Q: The target is a CheY-like receiver domain from Paracoccaceae, and the binder is an 85-residue minibinder.

Target sequence: MSTLNLAGRRIFVVEDEALLAWDICAQIEACGGVVIGPAMSLAAAHDALQENSDLDGSVLDIRLGKEMAYPLIEPLEHAGVPVVFASSESREGIPSRYAHIPLFRKPIDFRQVAKQLFTGR

Starting design: SPADLTPEQREKIEEAKELLRRLAEEEGLDNAGQFLAFRIFRKLLAGEPLDKRRIRREIRQNVRDKSAQNKIYRVIMRLAAEILQ

The predicted pose of the binder on its target:
């Protein structure tokens, strides 16, 4: 198995549960990535998007407490930032307009997520 | 690096996660505070010295509210006392 090296790529993480956020961030950092965030609310995620440029990828939990992360998708896609979902939600619960976004069920293995975000790049 | 943790350290991480949930409930610590507390604790588990001044400085750099700062500090110290003994 080849060793994943993110080479300082900047990965935006949106996850509101502390220990899950920690786990995702630790995996990214172990592979040489830079975590932007984690943003633990929709409001914090919007602020982070405004304050950070040059994002290379993003990992969004769909449910952020009582809010959904969907409003983040259009800004990220307009910025050319690849998006994946990391969530307990099934694909059947995801609106069809977001069907193009890959879904990884928790617990995630960021090596697999990185393949989706960066294969062919 | 998190990837360099021994099996014993990884087991202690799981114990610390369970303890963190209880301590956070006791202190009324929100998810952002829990994340910061655990991030700092993980550095201690990975071998960084327990330097109270540096820990308080890191908390202040990330949290403005003094009550929240104190809660985070207390949670870190209890994690260290119970897991790193």
């Amino acid at each position: 198995m080849s060793t994943l090296n993110l080479a300082g790529r900047r990965i935006f993480v949106v996850e509101d549960e502390a220990l899950l956020a920690w786990d995702i961030c630790a995996q990214i950092e172990a592979c040489g990535g830079v975590v932007i965030g984690p943003a633990m609310s929709l409001a914090a995620a919007h602020d982070a998007l405004q304050e950070n440029s040059d994002l290379d990828g993003s990992v969004l939990d769909i449910r952020l407490g009582k809010e959904m992360a969907y409003p983040l998708i259009e800004p990220l896609e307009h910025a050319g930032v690849p998006v994946v979902f990391a969530s307990s939600e099934s694909r059947e619960g995801i609106p069809s307009r977001y069907a193009h976004i890959p879904l990884f069920r928790k617990p995630i293995d960021f090596r697999q997520v990185a393949k989706q975000l960066f294969t062919g790049r | 690096s998190p990837a360099d943790l021994t099996p014993e350290q990884r087991e202690k991480i799981e114990e610390a996660k369970e303890l963190l949930r209880r301590l956070a409930e006791e202190e009324g610590l929100d998810n952002a505070g829990q994340f910061l507390a655990f991030r700092i604790f993980r550095k201690l588990l990975a071998g960084e010295p327990l330097d109270k001044r540096r820990i308080r400085r890191e908390i202040r750099q990330n949290v403005r509210d003094k009550s929240a700062q104190n809660k985070i500090y207390r949670v870190i110290m209890r994690l260290a006392a119970e897991i790193l003994q």

How does this design sit on the target?

A: All structures and binding outcomes here are computational estimates, and none has been measured. The binder uses its first two helices. From helix 1, I13, K17, L20 and R21 cover the target's L19 and W22. From helix 2, F35 nestles among the target's A18, A21, W22, C25, P38 and M40, while F38 meets L19 and W22, and R42 rests against W22. The binder's N31 hydrogen bonds to the backbone of target D16 and A18, and its R39 forms a salt bridge with target E29.

Q: With that design as the current lead, what does P2I do?

A: Predicted binding is essentially unchanged. Proline in the binder's N-terminal loop has no stable contact, and isoleucine only grazes the target's A30, apparently too little to matter. The mutation is not kept.

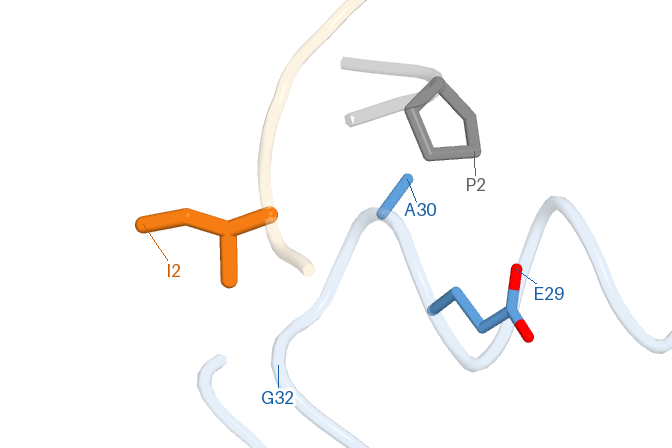
P2I near target E29, A30 and G32, with the old binder laid onto the new pose; in the close-ups, the old side chain is gray, the new one orange and target residues blue. Each close-up shows one of several predicted models, with close polar atoms joined by dashes; a bond that most other predictions lack is treated as absent in the text.

Q: What about R21Q, in helix 1?

A: The calculation is indifferent, so the current lead stands. Glutamine lies against the target's L19 as arginine does, suggesting that this contact needs no positive charge. The binder's I13 and K17 lose contact with target W22, at no apparent net cost.

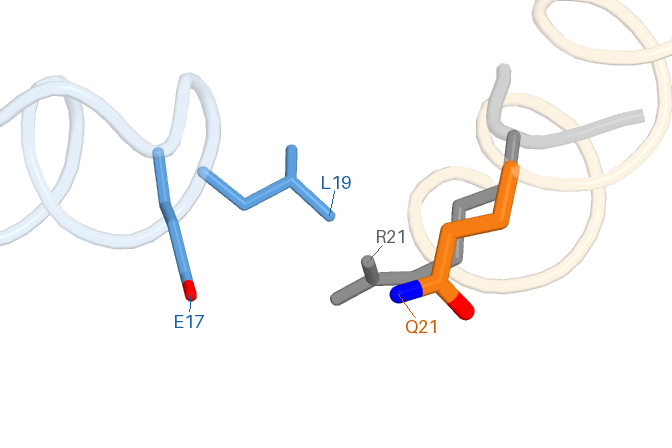
R21Q beside target E17 and L19.

Q: And A32G, in helix 2?

A: It comes out about level and is set aside. Alanine and glycine both just brush the target's M40, so the deleted methyl group probably contributes little.

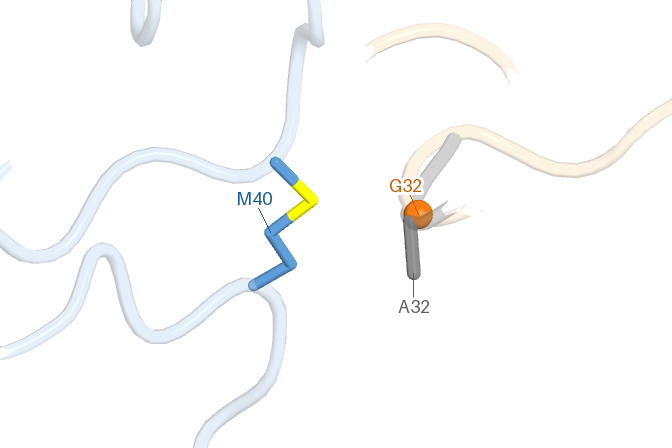
A32G beside target M40.

Q: How does Q34H fare?

A: It is disfavored by the calculation. The helix 2 glutamine only skims the target's A18, and with histidine the complex cannot be modelled reliably. So light an original contact does not explain the result. Q34 stays.

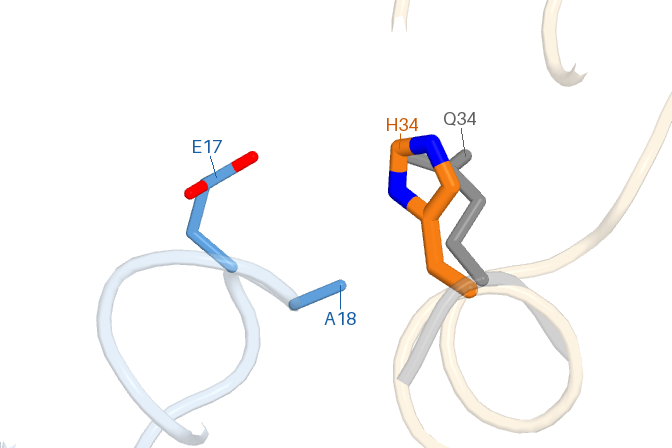
Q34H near target E17 and A18, with the variant laid onto the earlier design's pose.

Q: What happens with K17E?

A: This mutation is predicted to weaken binding and is dropped. The helix 1 lysine lies across the target's L19 and W22, while the glutamate candidate has no dependable placement. Glutamate offers a shorter hydrocarbon stretch and brings negative charge toward a region that already has acidic residues, either of which could be responsible.

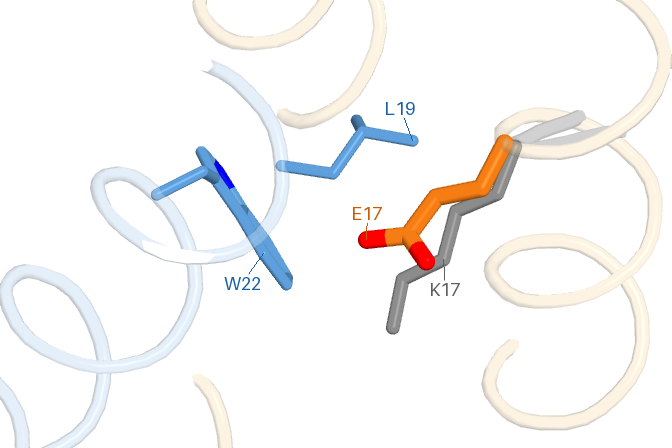
K17E by target L19 and W22, with the variant laid onto the earlier design's pose.

Q: What does A32Y do?

A: It is strongly favored by the calculation and becomes the current lead. Where alanine hardly reaches the target's M40, tyrosine settles against both M40 and P38. Proline rings and methionine side chains are good partners for an aromatic face, so the gain plausibly comes from covering this nonpolar patch. It comes even though the binder's I13 and K17 part from target W22 and N31 loses its hydrogen bond to target A18.

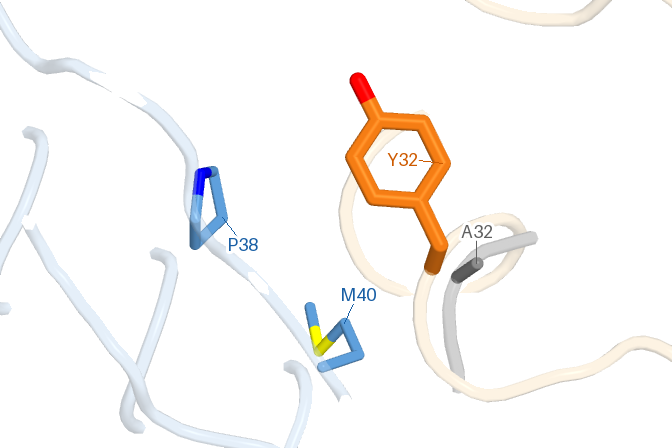
A32Y with target P38 and M40.

Q: On that background, what about F35M?

A: Predicted binding weakens sharply, and F35 is retained. This helix 2 phenylalanine fits among the target's A18, A21, W22, C25, P38 and M40, whereas methionine yields no trustworthy arrangement. Both are hydrophobic, but a flexible chain probably cannot fill the pocket as a broad, rigid ring does.

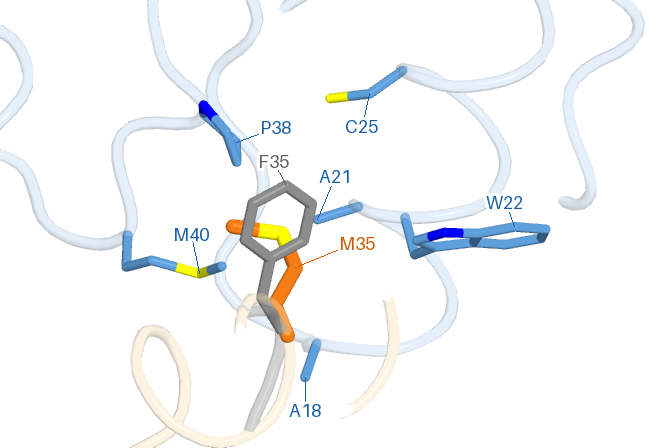
F35M amid target A18, A21, W22, C25, P38 and M40, with the variant laid onto the earlier design's pose.

Q: And S1A, at the binder's N-terminus?

A: The calculation disfavors it, so serine remains. Neither residue keeps any lasting contact with the target, which leaves the decline unexplained.

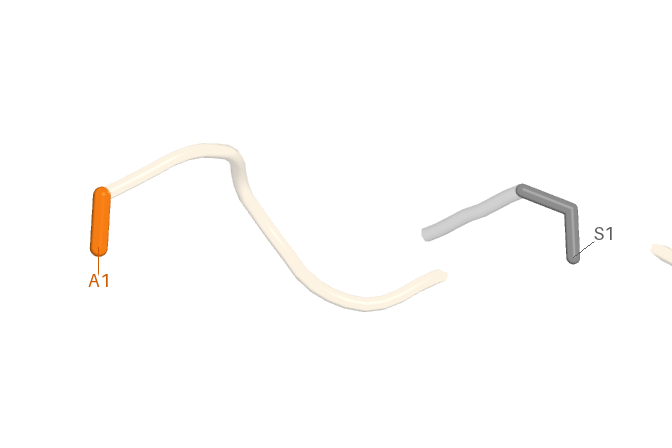
S1A, with the old binder laid onto the new pose and no target residue close enough to draw.

Q: How does Y32K compare?

A: It is predicted to weaken binding greatly and is discarded. Tyrosine covers the target's P38 and M40, but lysine only glances off M40. The binder's I13 and K17 regain target W22, and R21 regains L19, without making up the difference. Taken with alanine and glycine, this suggests that position 32 benefits from a broad ring, and that length alone is insufficient.

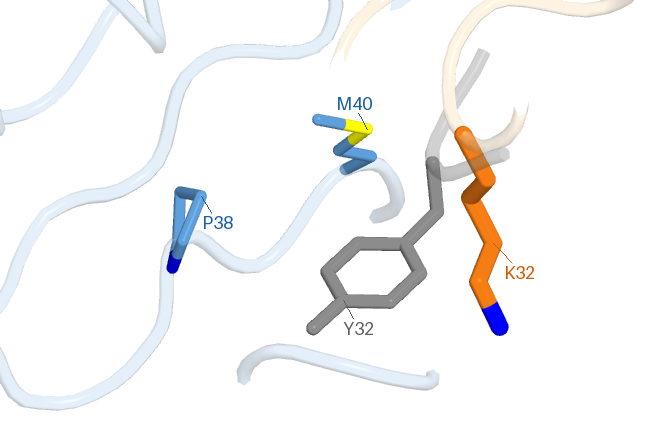
Y32K with target P38 and M40.

Q: What is the result of R42F?

A: The calculation favors it, and this candidate, carrying A32Y+R42F, is now the current lead. Both residues reach from helix 2 to the target's W22, but an uncharged aromatic ring may suit that indole better. The binder's P2 also comes to rest against target W22 and A26, so some of the benefit may be indirect.

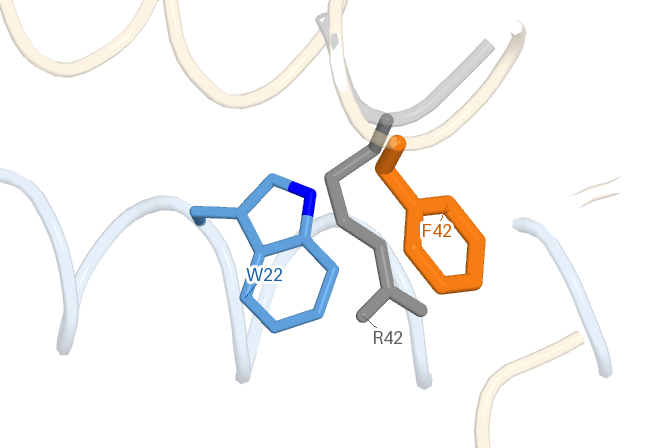
R42F against target W22.

Q: What about F35V?

A: It is heavily disfavored, and the current lead is unchanged. The ring's fit against the target's W22, C25 and their neighbors gives way to a complex too uncertain to interpret. Valine is short and branched, so it would likely leave much of the pocket empty. As with methionine, being hydrophobic seems not to be enough.

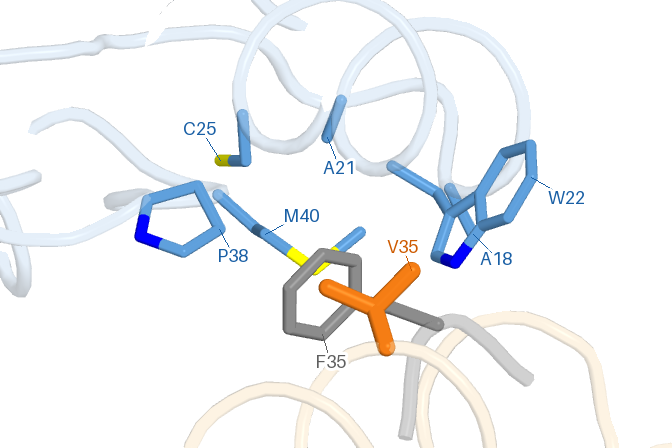
F35V amid target A18, A21, W22, C25, P38 and M40.

Q: And N31A, in helix 2?

A: It makes no appreciable difference to predicted binding and is not adopted. The asparagine's hydrogen bond to the backbone of target D16 disappears, and alanine contacts target M40 instead. Either the two interactions are of similar value or neither counts for much.

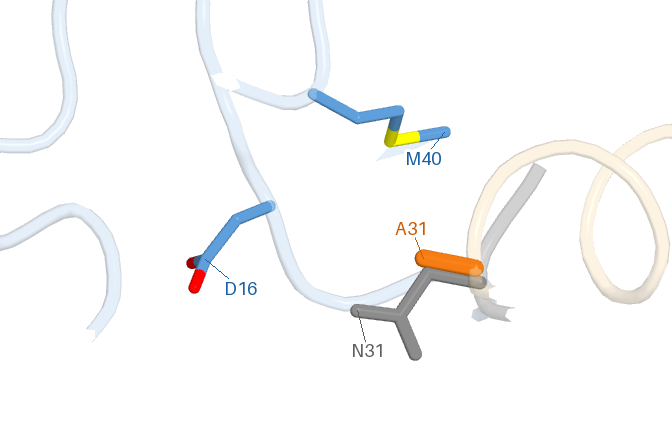
N31A with target D16 and M40.

Q: How does A3F fare?

A: It is predicted to strengthen binding, making A3F+A32Y+R42F the current lead. Alanine in the N-terminal loop has no persistent partner, while phenylalanine reaches the target's Q27, A30, C31 and R111. The neighboring binder residue P2 leaves target W22 and picks up Q27 and A30. The ring appears to anchor the loop on an additional patch, where even glutamine and arginine offer hydrocarbon segments to lean on.

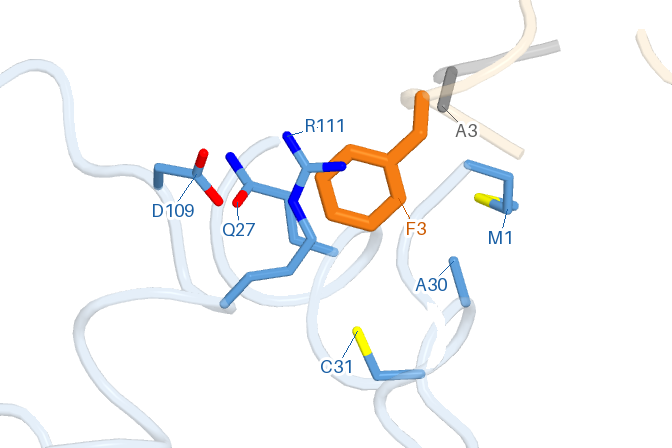
A3F near target M1, Q27, A30, C31, D109 and R111.

Q: What does L20W do, in helix 1?

A: The calculation disfavors it, so leucine is kept. Leucine meets the target's L19, and tryptophan touches both L19 and A18. The bulky indole may fit this spot less comfortably, though the contacts do not show why. Touching more of the target is no guarantee of a better prediction.

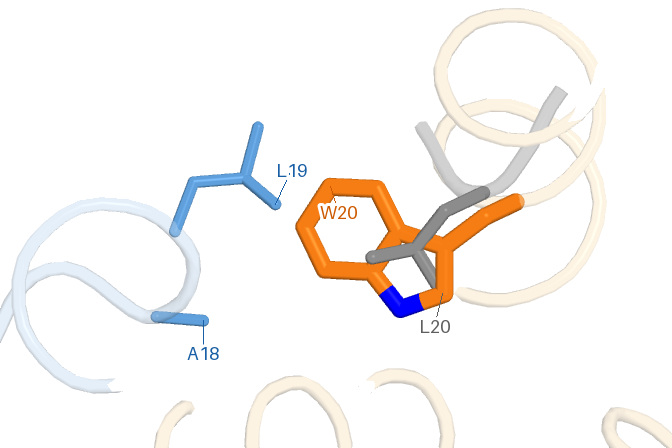
L20W with target A18 and L19.

Q: And L20N?

A: A large weakening of binding is predicted, and leucine again stays. Its contact with the target's L19 pairs two nonpolar side chains, whereas the asparagine candidate cannot be positioned with confidence. Asparagine is fairly close in size but polar, and less suited to helices. Together with tryptophan, it points to a preference for a medium-sized hydrophobic residue.

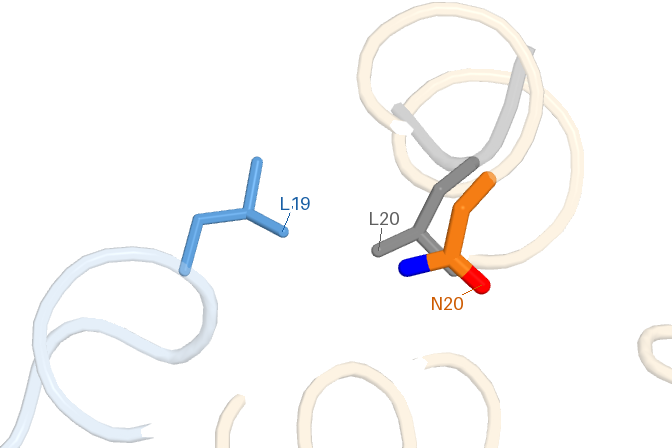
L20N by target L19, with the variant laid onto the earlier design's pose.

Q: What happens with F3K?

A: This one is disfavored and is not carried forward. Lysine holds none of phenylalanine's contacts with the target's Q27, A30, C31 and R111, and the binder's P2 lets go of target Q27 and A30. Repulsion from R111 is possible, but uncharged alanine also fails to engage, so the missing ring is the simpler explanation.

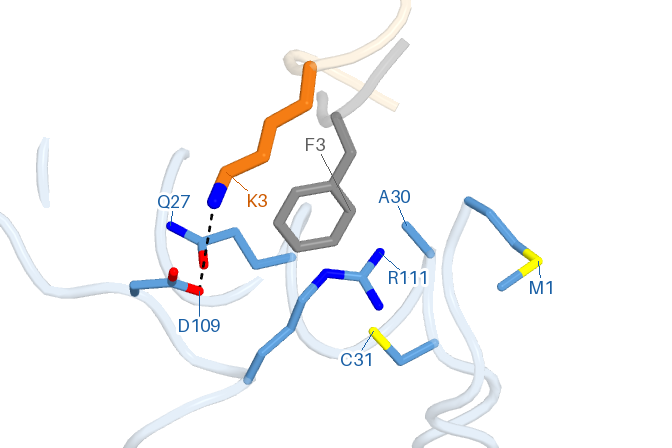
F3K near target M1, Q27, A30, C31, D109 and R111.

Q: What about F38N, in helix 2?

A: Binding is predicted to weaken severely, so F38 remains. Phenylalanine spans the target's L19 and W22, and with asparagine no reliable binding mode emerges. A small polar amide is presumably poor cover for two large hydrophobic side chains.

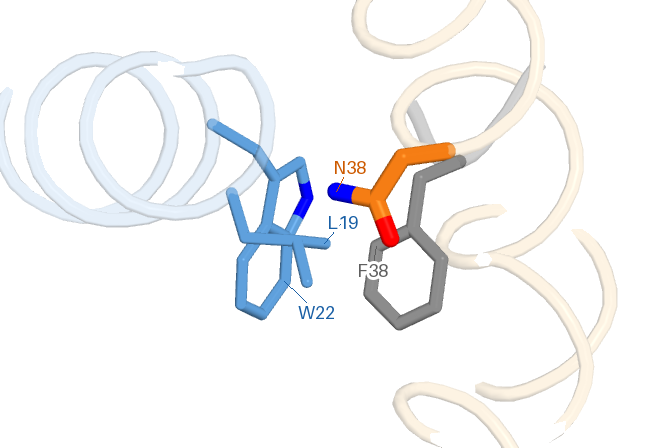
F38N by target L19 and W22, with the variant laid onto the earlier design's pose.

Q: How does D4K compare?

A: It is predicted to weaken binding and is left out. The loop aspartate has no regular contact, and lysine makes only a faint one with the target's M1. Meanwhile, the binder's P2 loses target A26, Q27 and A30. The charge reversal may shift the loop, which would explain how a residue outside the interface can matter.

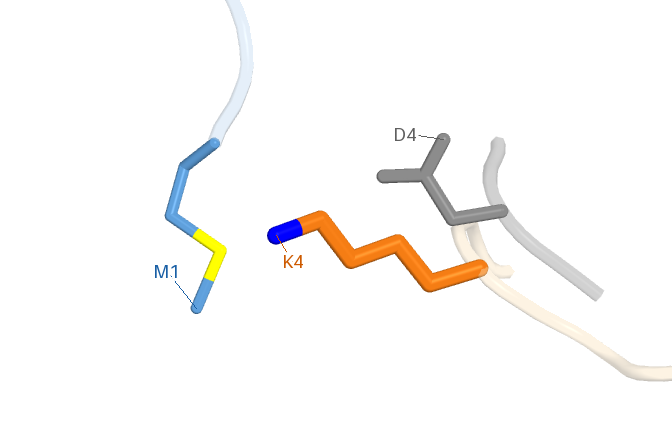
D4K near target M1.

Q: And F42V?

A: The calculation disfavors it, and phenylalanine stays. Valine still touches the target's W22, but the binder's F3 loses target A30 and C31. Since arginine, valine and phenylalanine all reach W22, the advantage probably lies in how well the ring fits there, and perhaps in how it supports the N-terminal loop.

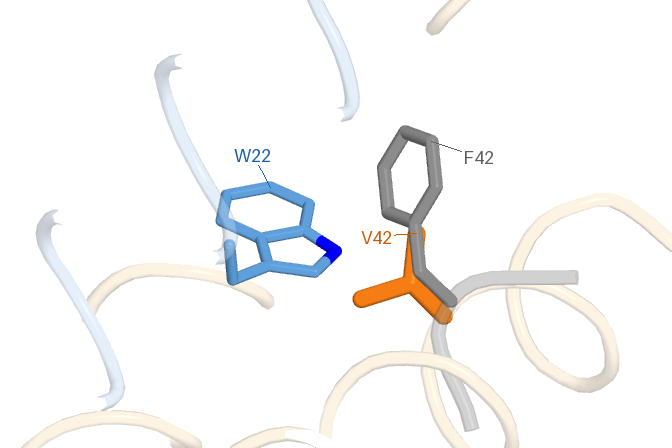
F42V against target W22.

Q: Which design is best overall?

A: The one carrying A3F+A32Y+R42F. It is predicted to bind much more strongly than the starting design, and its interface is modelled with confidence.

Final design: SPFDLTPEQREKIEEAKELLRRLAEEEGLDNYGQFLAFRIFFKLLAGEPLDKRRIRREIRQNVRDKSAQNKIYRVIMRLAAEILQ

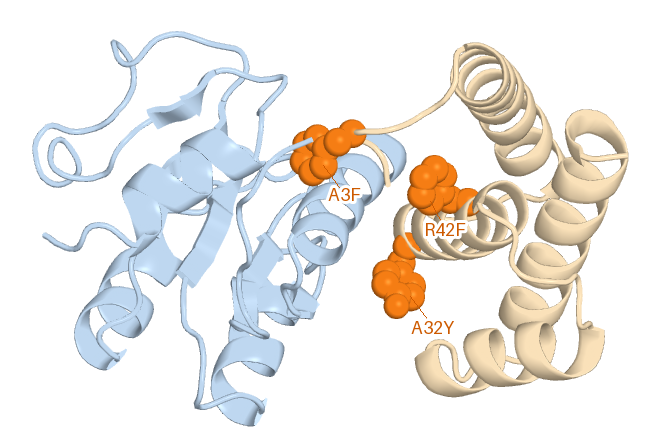
The whole final complex, with the target pale blue, the binder pale orange and the side chains that differ from the start as orange spheres.

Q: So what does this target want from a binder?

A: The predictions favor aromatic coverage of a mostly nonpolar surface. At the center, the binder's F35 fills the pocket formed by target A18, A21, W22, C25, P38 and M40, and its F38 spans L19 and W22. Around them, the calculation prefers tyrosine at binder position 32 against target M40, phenylalanine at 42 against W22, and phenylalanine at 3 against Q27, A30, C31 and R111, with P2 lying alongside. Next to the target's L19, it prefers leucine at binder position 20, and lysine over glutamate at 17.

Polar contacts are less clearly needed. The hydrogen bond from the binder's N31 can be traded for a small nonpolar contact, and the salt bridge from its R39 to target E29 persists but is untested.

The predictions argue against replacing the binder's interface rings with smaller, more flexible or polar side chains, against tryptophan or asparagine at position 20, and against reversing the charge at 4 or 17. They also favor leaving the binder's S1 and Q34 in place, although neither has much direct contact with the target.